A miniprotein binder for a Fis family transcriptional regulator

The target was a Fis family transcriptional regulator from Cupriavidus. Its binding site was a largely helical surface, with a nonpolar centre bordered by charged side chains.

Target sequence: MAKSQKKRNKAYRPRPTLLDQLRATQRLYVESLPVRESEADRFRLAVLTSLDGITRGTGGAREWNTIVSALRHSHTLAHEGTGEEIMPALIAANDGMIRARERFERTGRMGFDGDALCDIRLALDLWFEQIQLCKISEVDRATRAVVAEYDGKARLPVPALTDVRQAA

Starting binder, 69 residues: MKKRIIIKTTYTDKDGNEYDFTLTVDVDIDDDDLESDIYFLEFFFYFHASASYGISFTEYDSEVEVIDL

The predicted pose of the binder on its target:
Amino acid sequence: MAKSQKKRNKAYRPRPTLLDQLRATQRLYVESLPVRESEADRFRLAVLTSLDGITRGTGGAREWNTIVSALRHSHTLAHEGTGEEIMPALIAANDGMIRARERFERTGRMGFDGDALCDIRLALDLWFEQIQLCKISEVDRATRAVVAEYDGKARLPVPALTDVRQAA
Amino acid sequence: MKKRIIIKTTYTDKDGNEYDFTLTVDVDIDDDDLESDIYFLEFFFYFHASASYGISFTEYDSEVEVIDL
Repeated sequence: MAKSQKKRNKAYRPRPTLLDQLRATQRLYVESLPVRESEADRFRLAVLTSLDGITRGTGGAREWNTIVSALRHSHTLAHEGTGEEIMPALIAANDGMIRARERFERTGRMGFDGDALCDIRLALDLWFEQIQLCKISEVDRATRAVVAEYDGKARLPVPALTDVRQAA
Repeated sequence: MKKRIIIKTTYTDKDGNEYDFTLTVDVDIDDDDLESDIYFLEFFFYFHASASYGISFTEYDSEVEVIDL
């Protein structure tokens, strides 16, 4: 049995092969391409499935996390200059997410009030359009920024977005 | 052309714990668009897994297989 050691010692890195170098070049090219509607739709469908789960009473903390992560992703893109005008819609949706989290913490039930649901649906529609204005690299960068904030704590481990960071 | 894309990914969290996942999707896609679609699938899956569990994965390593259907 040949030993693979790619994770035994992070300080040791094999020299890249020619194939590895060619793939790195292709990746740089791909990162500059615009996002396709079909690619953006994968993000949208995953998030809308989570929203449906909560609306139907079958969703919980995982579904809430997925939705707040989409809103944080949209906020990151808007803050970086893509679709800045949607920021008020993001703030309204975020306020609705906070209300749902507070109710969940008090009662154990995950659900959105009617205003929250409307605000969240609008923000997600705008997010879907926003992603399609991006290069793949911009969506990827925003994704990594959002992921870096998780720490894997409680059922709702990431606080909802607040205006404090946006006021700058 | 219909293709099957299989992505096997190992995610690592900040404590060094490893998580193995496999994503399989069937797509109807031109060969010219395949590299872009694979790249997008890799980071989409990264986003979705991280968001669903609320875990900050600090790195990932993936293997990709494409099968003509």

The binder engaged mainly through one helix. Its Phe40, Phe43, Phe44 and Phe47 gathered around the target's own Phe43, while its Asp33 and Asp37 paired with target Arg36 and Arg42. All structures and binding outcomes described here were predicted by computation, and none was measured in an experiment. Each mutant was compared with the parent sequence, the best binder up to that point.

F40I with S52N reduced predicted binding. Binder Phe40 had touched target Val35, Glu39, Phe43 and Ile136, and the smaller isoleucine fell short of Val35. Binder residue 52 remained marginal to the interface. Lost packing was a plausible cause, although the changes were not separated.

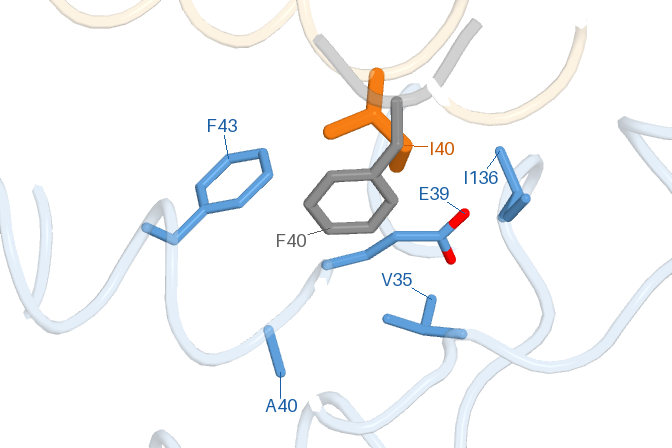
F40I near target Val35, Glu39, Phe43 and Ile136, with the old side chain gray, the new one orange and target residues blue. These views use one predicted model apiece and draw its polar contacts as dashes; the description keeps to bonds found in a majority of the models.

Y46L increased predicted affinity. In the binder helix, tyrosine had rested against target Thr143 and Val147, whereas leucine met Arg144 and Val147. A compact aliphatic group may have better suited the valine and the hydrocarbon stem of the arginine, even though binder Tyr39 lost its hydrogen bond to target Glu31. Y46L entered the parent sequence.

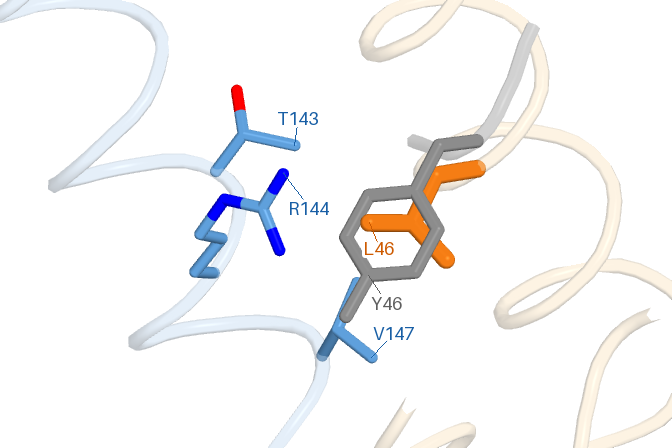
Y46L beside target Thr143, Arg144 and Val147.

With F43Y and Y60W, the modelled interface deteriorated sharply. Binder Tyr43 hydrogen-bonded to target Asp140 but left Phe43, Ile136 and Val139, suggesting that its hydroxyl drew the ring off the nonpolar centre. On a binder strand, Trp60 lost the tyrosine's hydrogen bond to target Arg144. Either loss could have mattered.

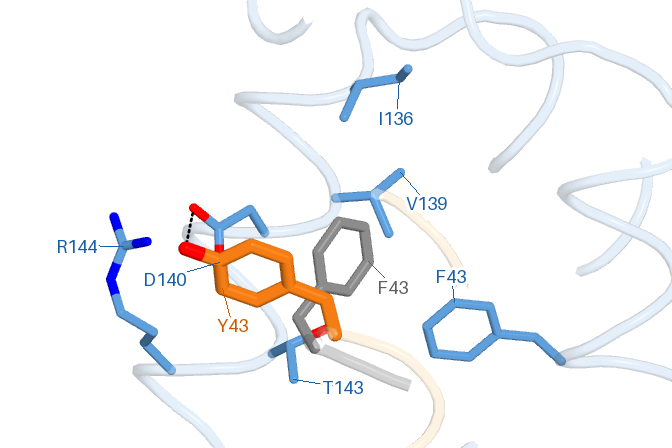
F43Y among target Phe43, Ile136, Val139, Asp140 and Arg144.

D33Y with I55K improved predicted binding. Binder Tyr33 stayed against target Arg36 without the former salt bridge, and Lys55, in a binder loop, only grazed target Val147 and Tyr150. Binder Ala51 gained contact with target Asn65 and Thr66, including a backbone hydrogen bond to Asn65. This closer seating may have helped, but neither change could be credited alone. Both joined the parent sequence.

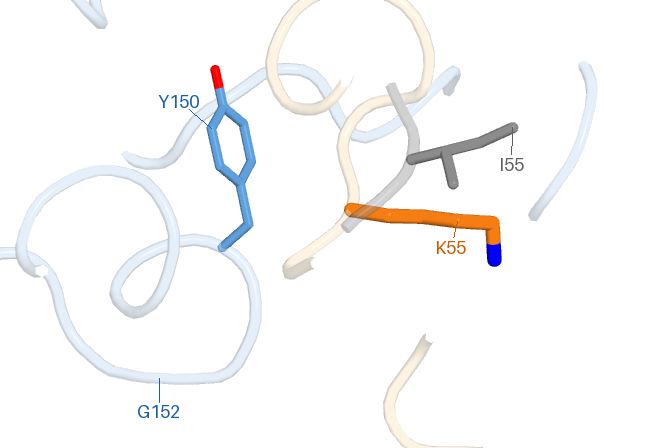
I55K near target Tyr150 and Gly152.

A51L with F57V greatly decreased predicted affinity, and no reliable binding arrangement emerged. Binder Ala51 had sat against target Asn65 and Thr66, while Phe57 in the binder loop had only brushed target Val147. Crowding by leucine was one possibility, and loss of the ring's support for the binder fold another.

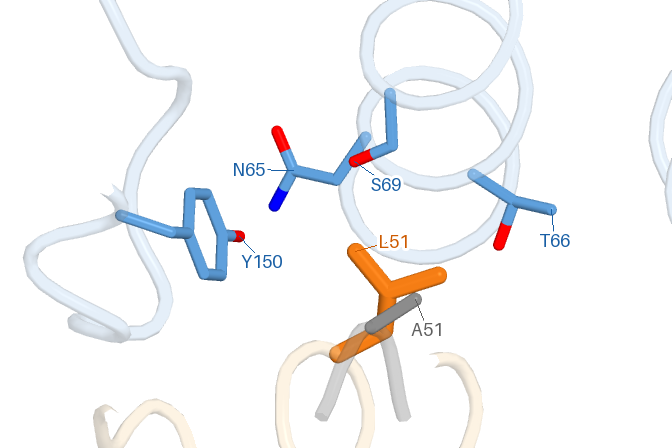
A51L with target Asn65, Thr66, Ser69 and Tyr150.

For L41M with F47Y, predicted binding was much reduced. Binder Met41 preserved the contact with target Arg42. Binder Tyr47 remained against target Phe43, Ser69 and Thr143 and added hydrogen bonds to the backbone of Thr66 and Ala70. These may not have repaid the cost of stripping water from a hydroxyl.

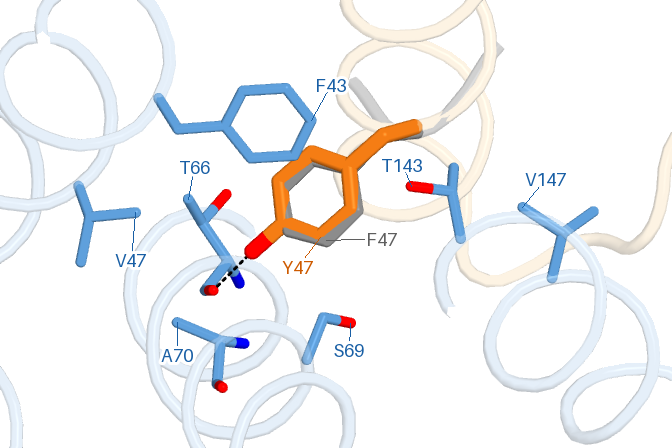
F47Y among target Phe43, Thr66, Ser69, Ala70 and Thr143.

S36A left predicted binding essentially unchanged. Alanine kept the contact with target Val30 but gave up serine's hydrogen bond to Glu39, and the binder shifted. That bond apparently contributed little on balance. The parent sequence retained serine.

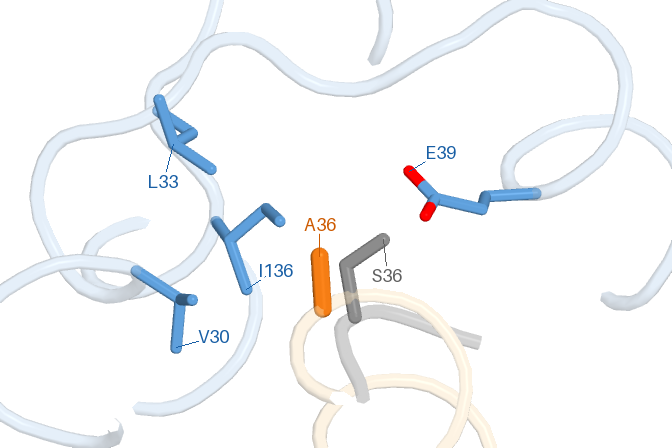
S36A near target Val30, Leu33, Glu39 and Ile136.

Y39L caused a large decrease in predicted affinity. Binder Tyr39 had spanned target Arg27, Val30, Glu31 and Ile136 and hydrogen-bonded to Asp140. Leucine reached only Arg27 and Val30, the binder moved, and its Glu35 lost a salt bridge to target Arg27. The tyrosine seemed to anchor the helix across the site.

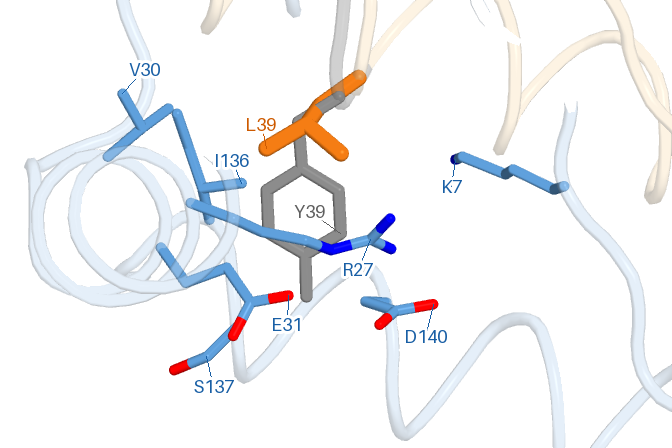
Y39L with target Arg27, Val30, Glu31, Ile136 and Asp140.

After E18N, predicted affinity was about the same. This binder strand position lost its contact with target Lys6, which was presumably peripheral and dispensable. The change was not kept.

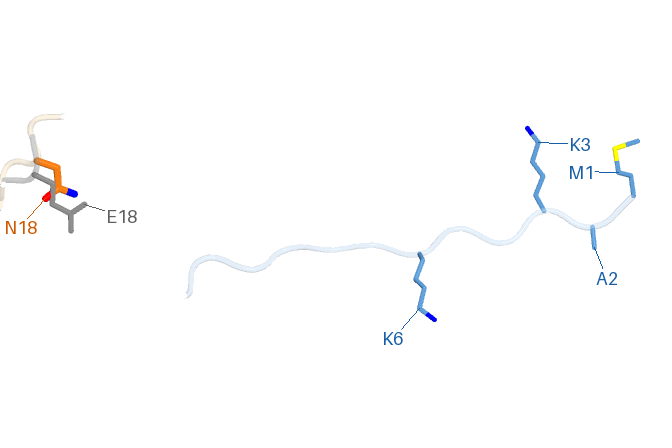
E18N near target Lys3 and Lys6.

L46E severely reduced predicted binding. Leucine had lain against target Arg144 and Val147, but with glutamate the binder could not be placed with confidence. Despite the nearby arginine, the position appeared to favor nonpolar packing over a strongly hydrated carboxylate.

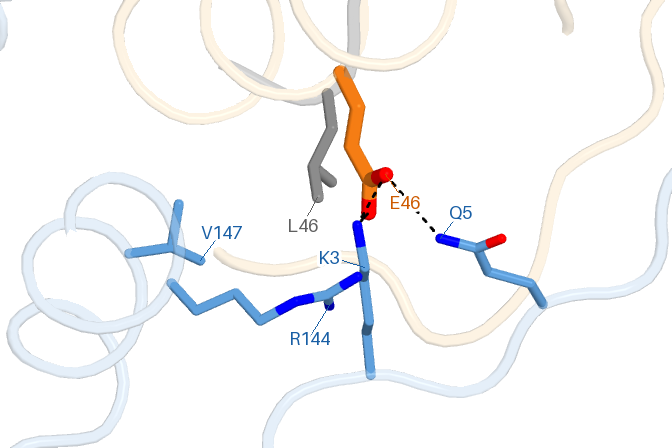
L46E with target Lys3, Gln5, Arg144 and Val147.

With D61F, the modelled interface deteriorated greatly. Aspartate on this binder strand had no lasting target partner. Phenylalanine reached target Lys7, while binder Phe47 gained target His73 and binder Phe43 lost target Thr143. These small differences did not explain so large a decline.

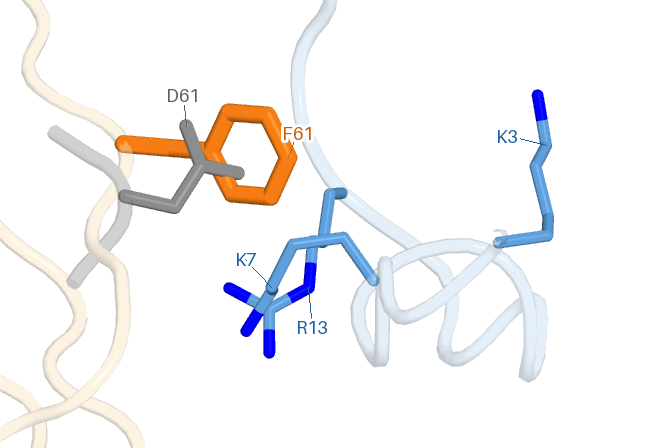
D61F near target Lys3, Lys7 and Arg13.

Y39L combined with F43S decreased predicted affinity. In a shifted complex, binder Leu39 touched only target Glu31 and Ile136, and binder Ser43 replaced aromatic packing with hydrogen bonds to target Asp140 and Thr143. Those bonds apparently could not make up for the rings, though why the pair suffered less than Y39L alone was unclear.

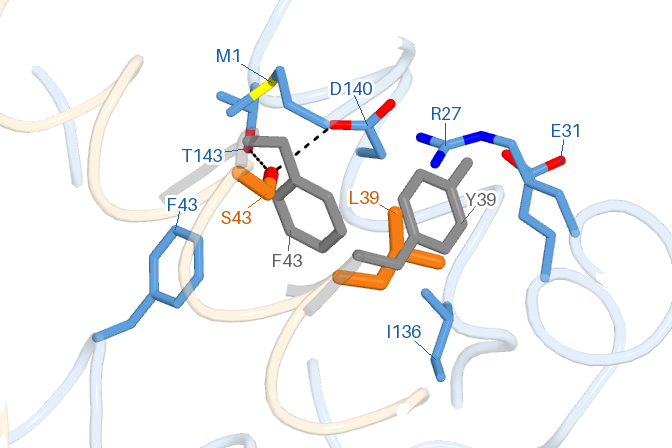
Y39L and F43S among target Glu31, Phe43, Ile136, Asp140 and Thr143.

The mutant carrying F43K and G54S had far lower predicted affinity. Binder Lys43 formed a salt bridge with target Asp140 but abandoned the nonpolar centre, and Ser54 in the binder loop gained a hydrogen bond to target Asn65. The binder shifted, parting its Leu46 from target Arg144 and Val147. Lost packing probably outweighed the polar gains.

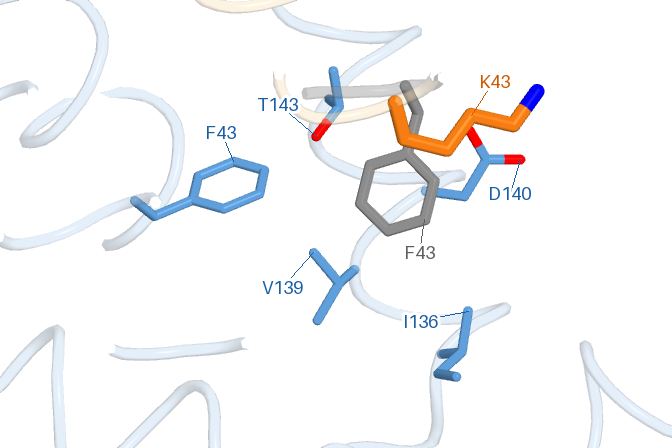
F43K with target Phe43, Ile136, Val139, Asp140 and Thr143.

H48F made no appreciable difference to predicted binding. Histidine at this helix position had made no persistent contact, whereas phenylalanine reached target Phe43, Ala46, Val47 and Thr66. However, binder Phe40 withdrew from target Ile136 and Val139, so gains and losses may have cancelled. The parent sequence kept histidine.

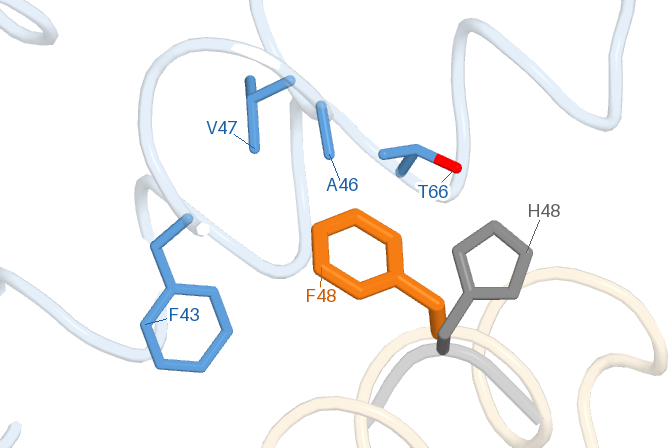
H48F beside target Phe43, Ala46, Val47 and Thr66.

Y39D sharply reduced predicted binding and left the complex without a dependable geometry. Aspartate removed the ring that had stretched from target Val30 to Ile136, and its charge would probably have been repelled by target Glu31 and Asp140.

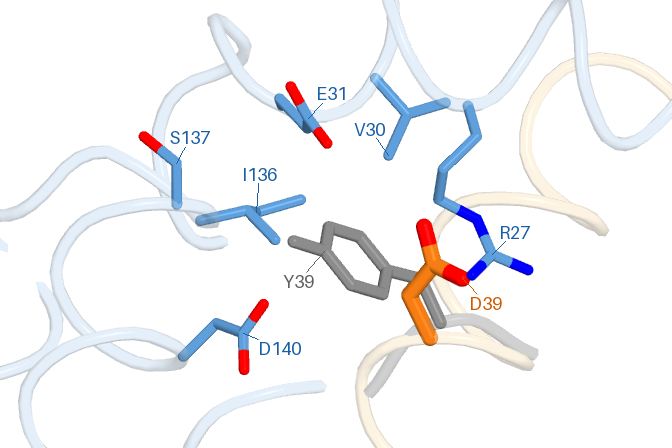
Y39D laid onto the parent's pose, with target Arg27, Val30, Glu31, Ile136 and Asp140.

With L41N and E59D, predicted affinity decreased. Binder Asn41 hydrogen-bonded to target Arg42, against which leucine had rested, and binder Asp59 gave a previously unengaged strand position a salt bridge to target Lys10. Such bonds compete with water and may have been worth less than the lost packing.

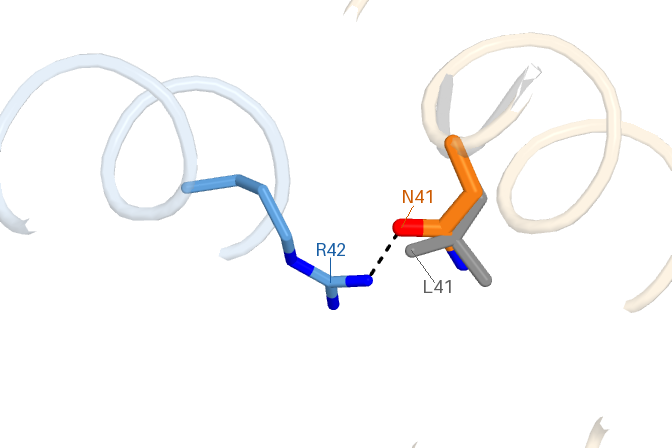
L41N beside target Arg42.

A51R greatly lowered predicted affinity, and no well-defined complex was obtained. Alanine had let the binder backbone approach target Asn65. Arginine was probably too bulky for that space, and it would also have brought positive charge near target Arg62.

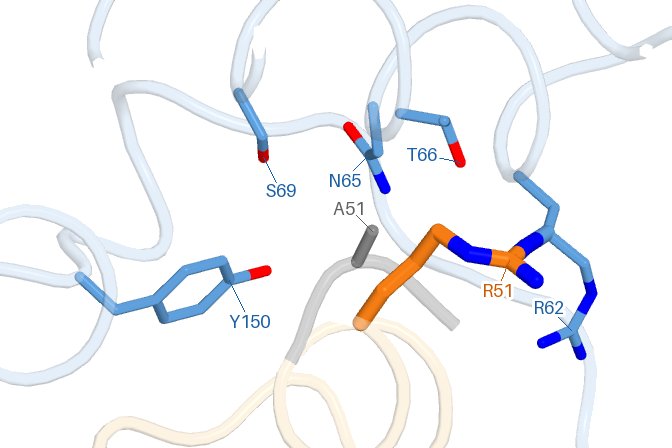
A51R among target Arg62, Asn65, Thr66, Ser69 and Tyr150.

E18I with Y39F strongly reduced predicted binding. Binder Phe39 kept most of the ring contacts but lost target Asp140 and its hydrogen bond. The binder shifted, breaking the salt bridge from its Glu35 to target Arg27. Binder Ile18 lost target Lys6, but that loss had been tolerated in E18N, making the missing hydroxyl the likelier cause.

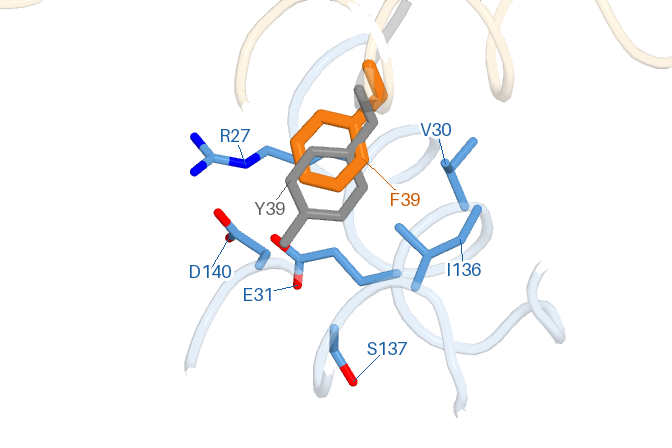
Y39F with target Arg27, Val30, Glu31, Ile136 and Asp140.

With E42D and F43H, the modelled interface deteriorated severely, and the binder's position became uncertain. Binder Glu42 had paired with target Arg27, which the shorter aspartate might not reach. Histidine was also smaller and more polar than the phenylalanine that had covered the nonpolar centre. Their effects could not be separated.

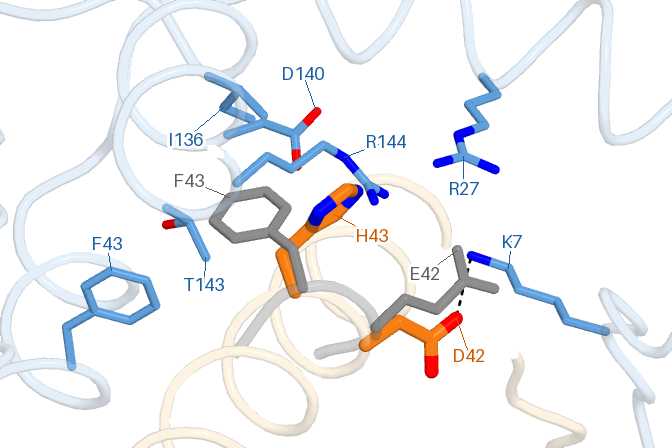
F43H and E42D near target Arg27, Phe43, Ile136, Asp140 and Thr143.

The best design overall carried D33Y, Y46L and I55K. Its predicted binding was far better than that of the starting binder, and its interface was modelled with confidence.

Final sequence: MKKRIIIKTTYTDKDGNEYDFTLTVDVDIDDDYLESDIYFLEFFFLFHASASYGKSFTEYDSEVEVIDL

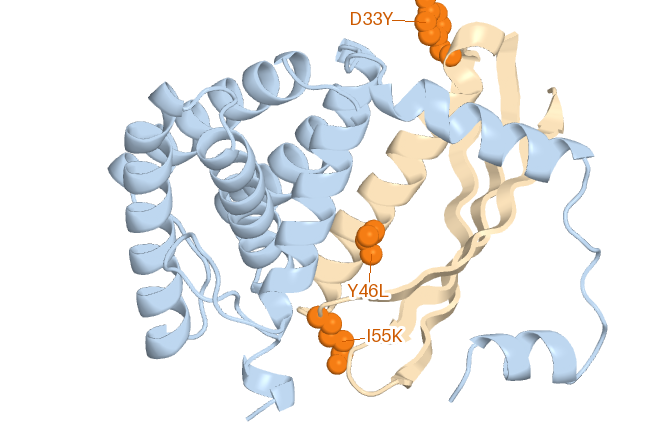
The final complex, with the target pale blue, the binder pale orange and side chains that differ from the start as orange spheres.

The predictions favored a binder helix presenting Phe40, Phe43, Phe44 and Phe47 to the nonpolar surface around target Phe43. They also favored tyrosine at binder position 39, with both its ring and its hydroxyl directed toward the target and a hydrogen bond to Asp140. Leucine suited binder position 46 against target Arg144 and Val147, and a small alanine suited position 51 beside target Asn65. Binder Tyr33 and Lys55 were favored as a pair. Around the rim, the best design kept Leu41 and Asp37 against target Arg42, and Glu35 and Glu42 paired with target Arg27.

The predictions disfavored acidic residues at binder positions 39 and 46, bulk at 51 and phenylalanine at 61. Mutants with more polar residues at 43 or 47 also fared poorly, although each carried a second change. Added hydrogen bonds and salt bridges did not rescue predicted binding when the central packing was lost.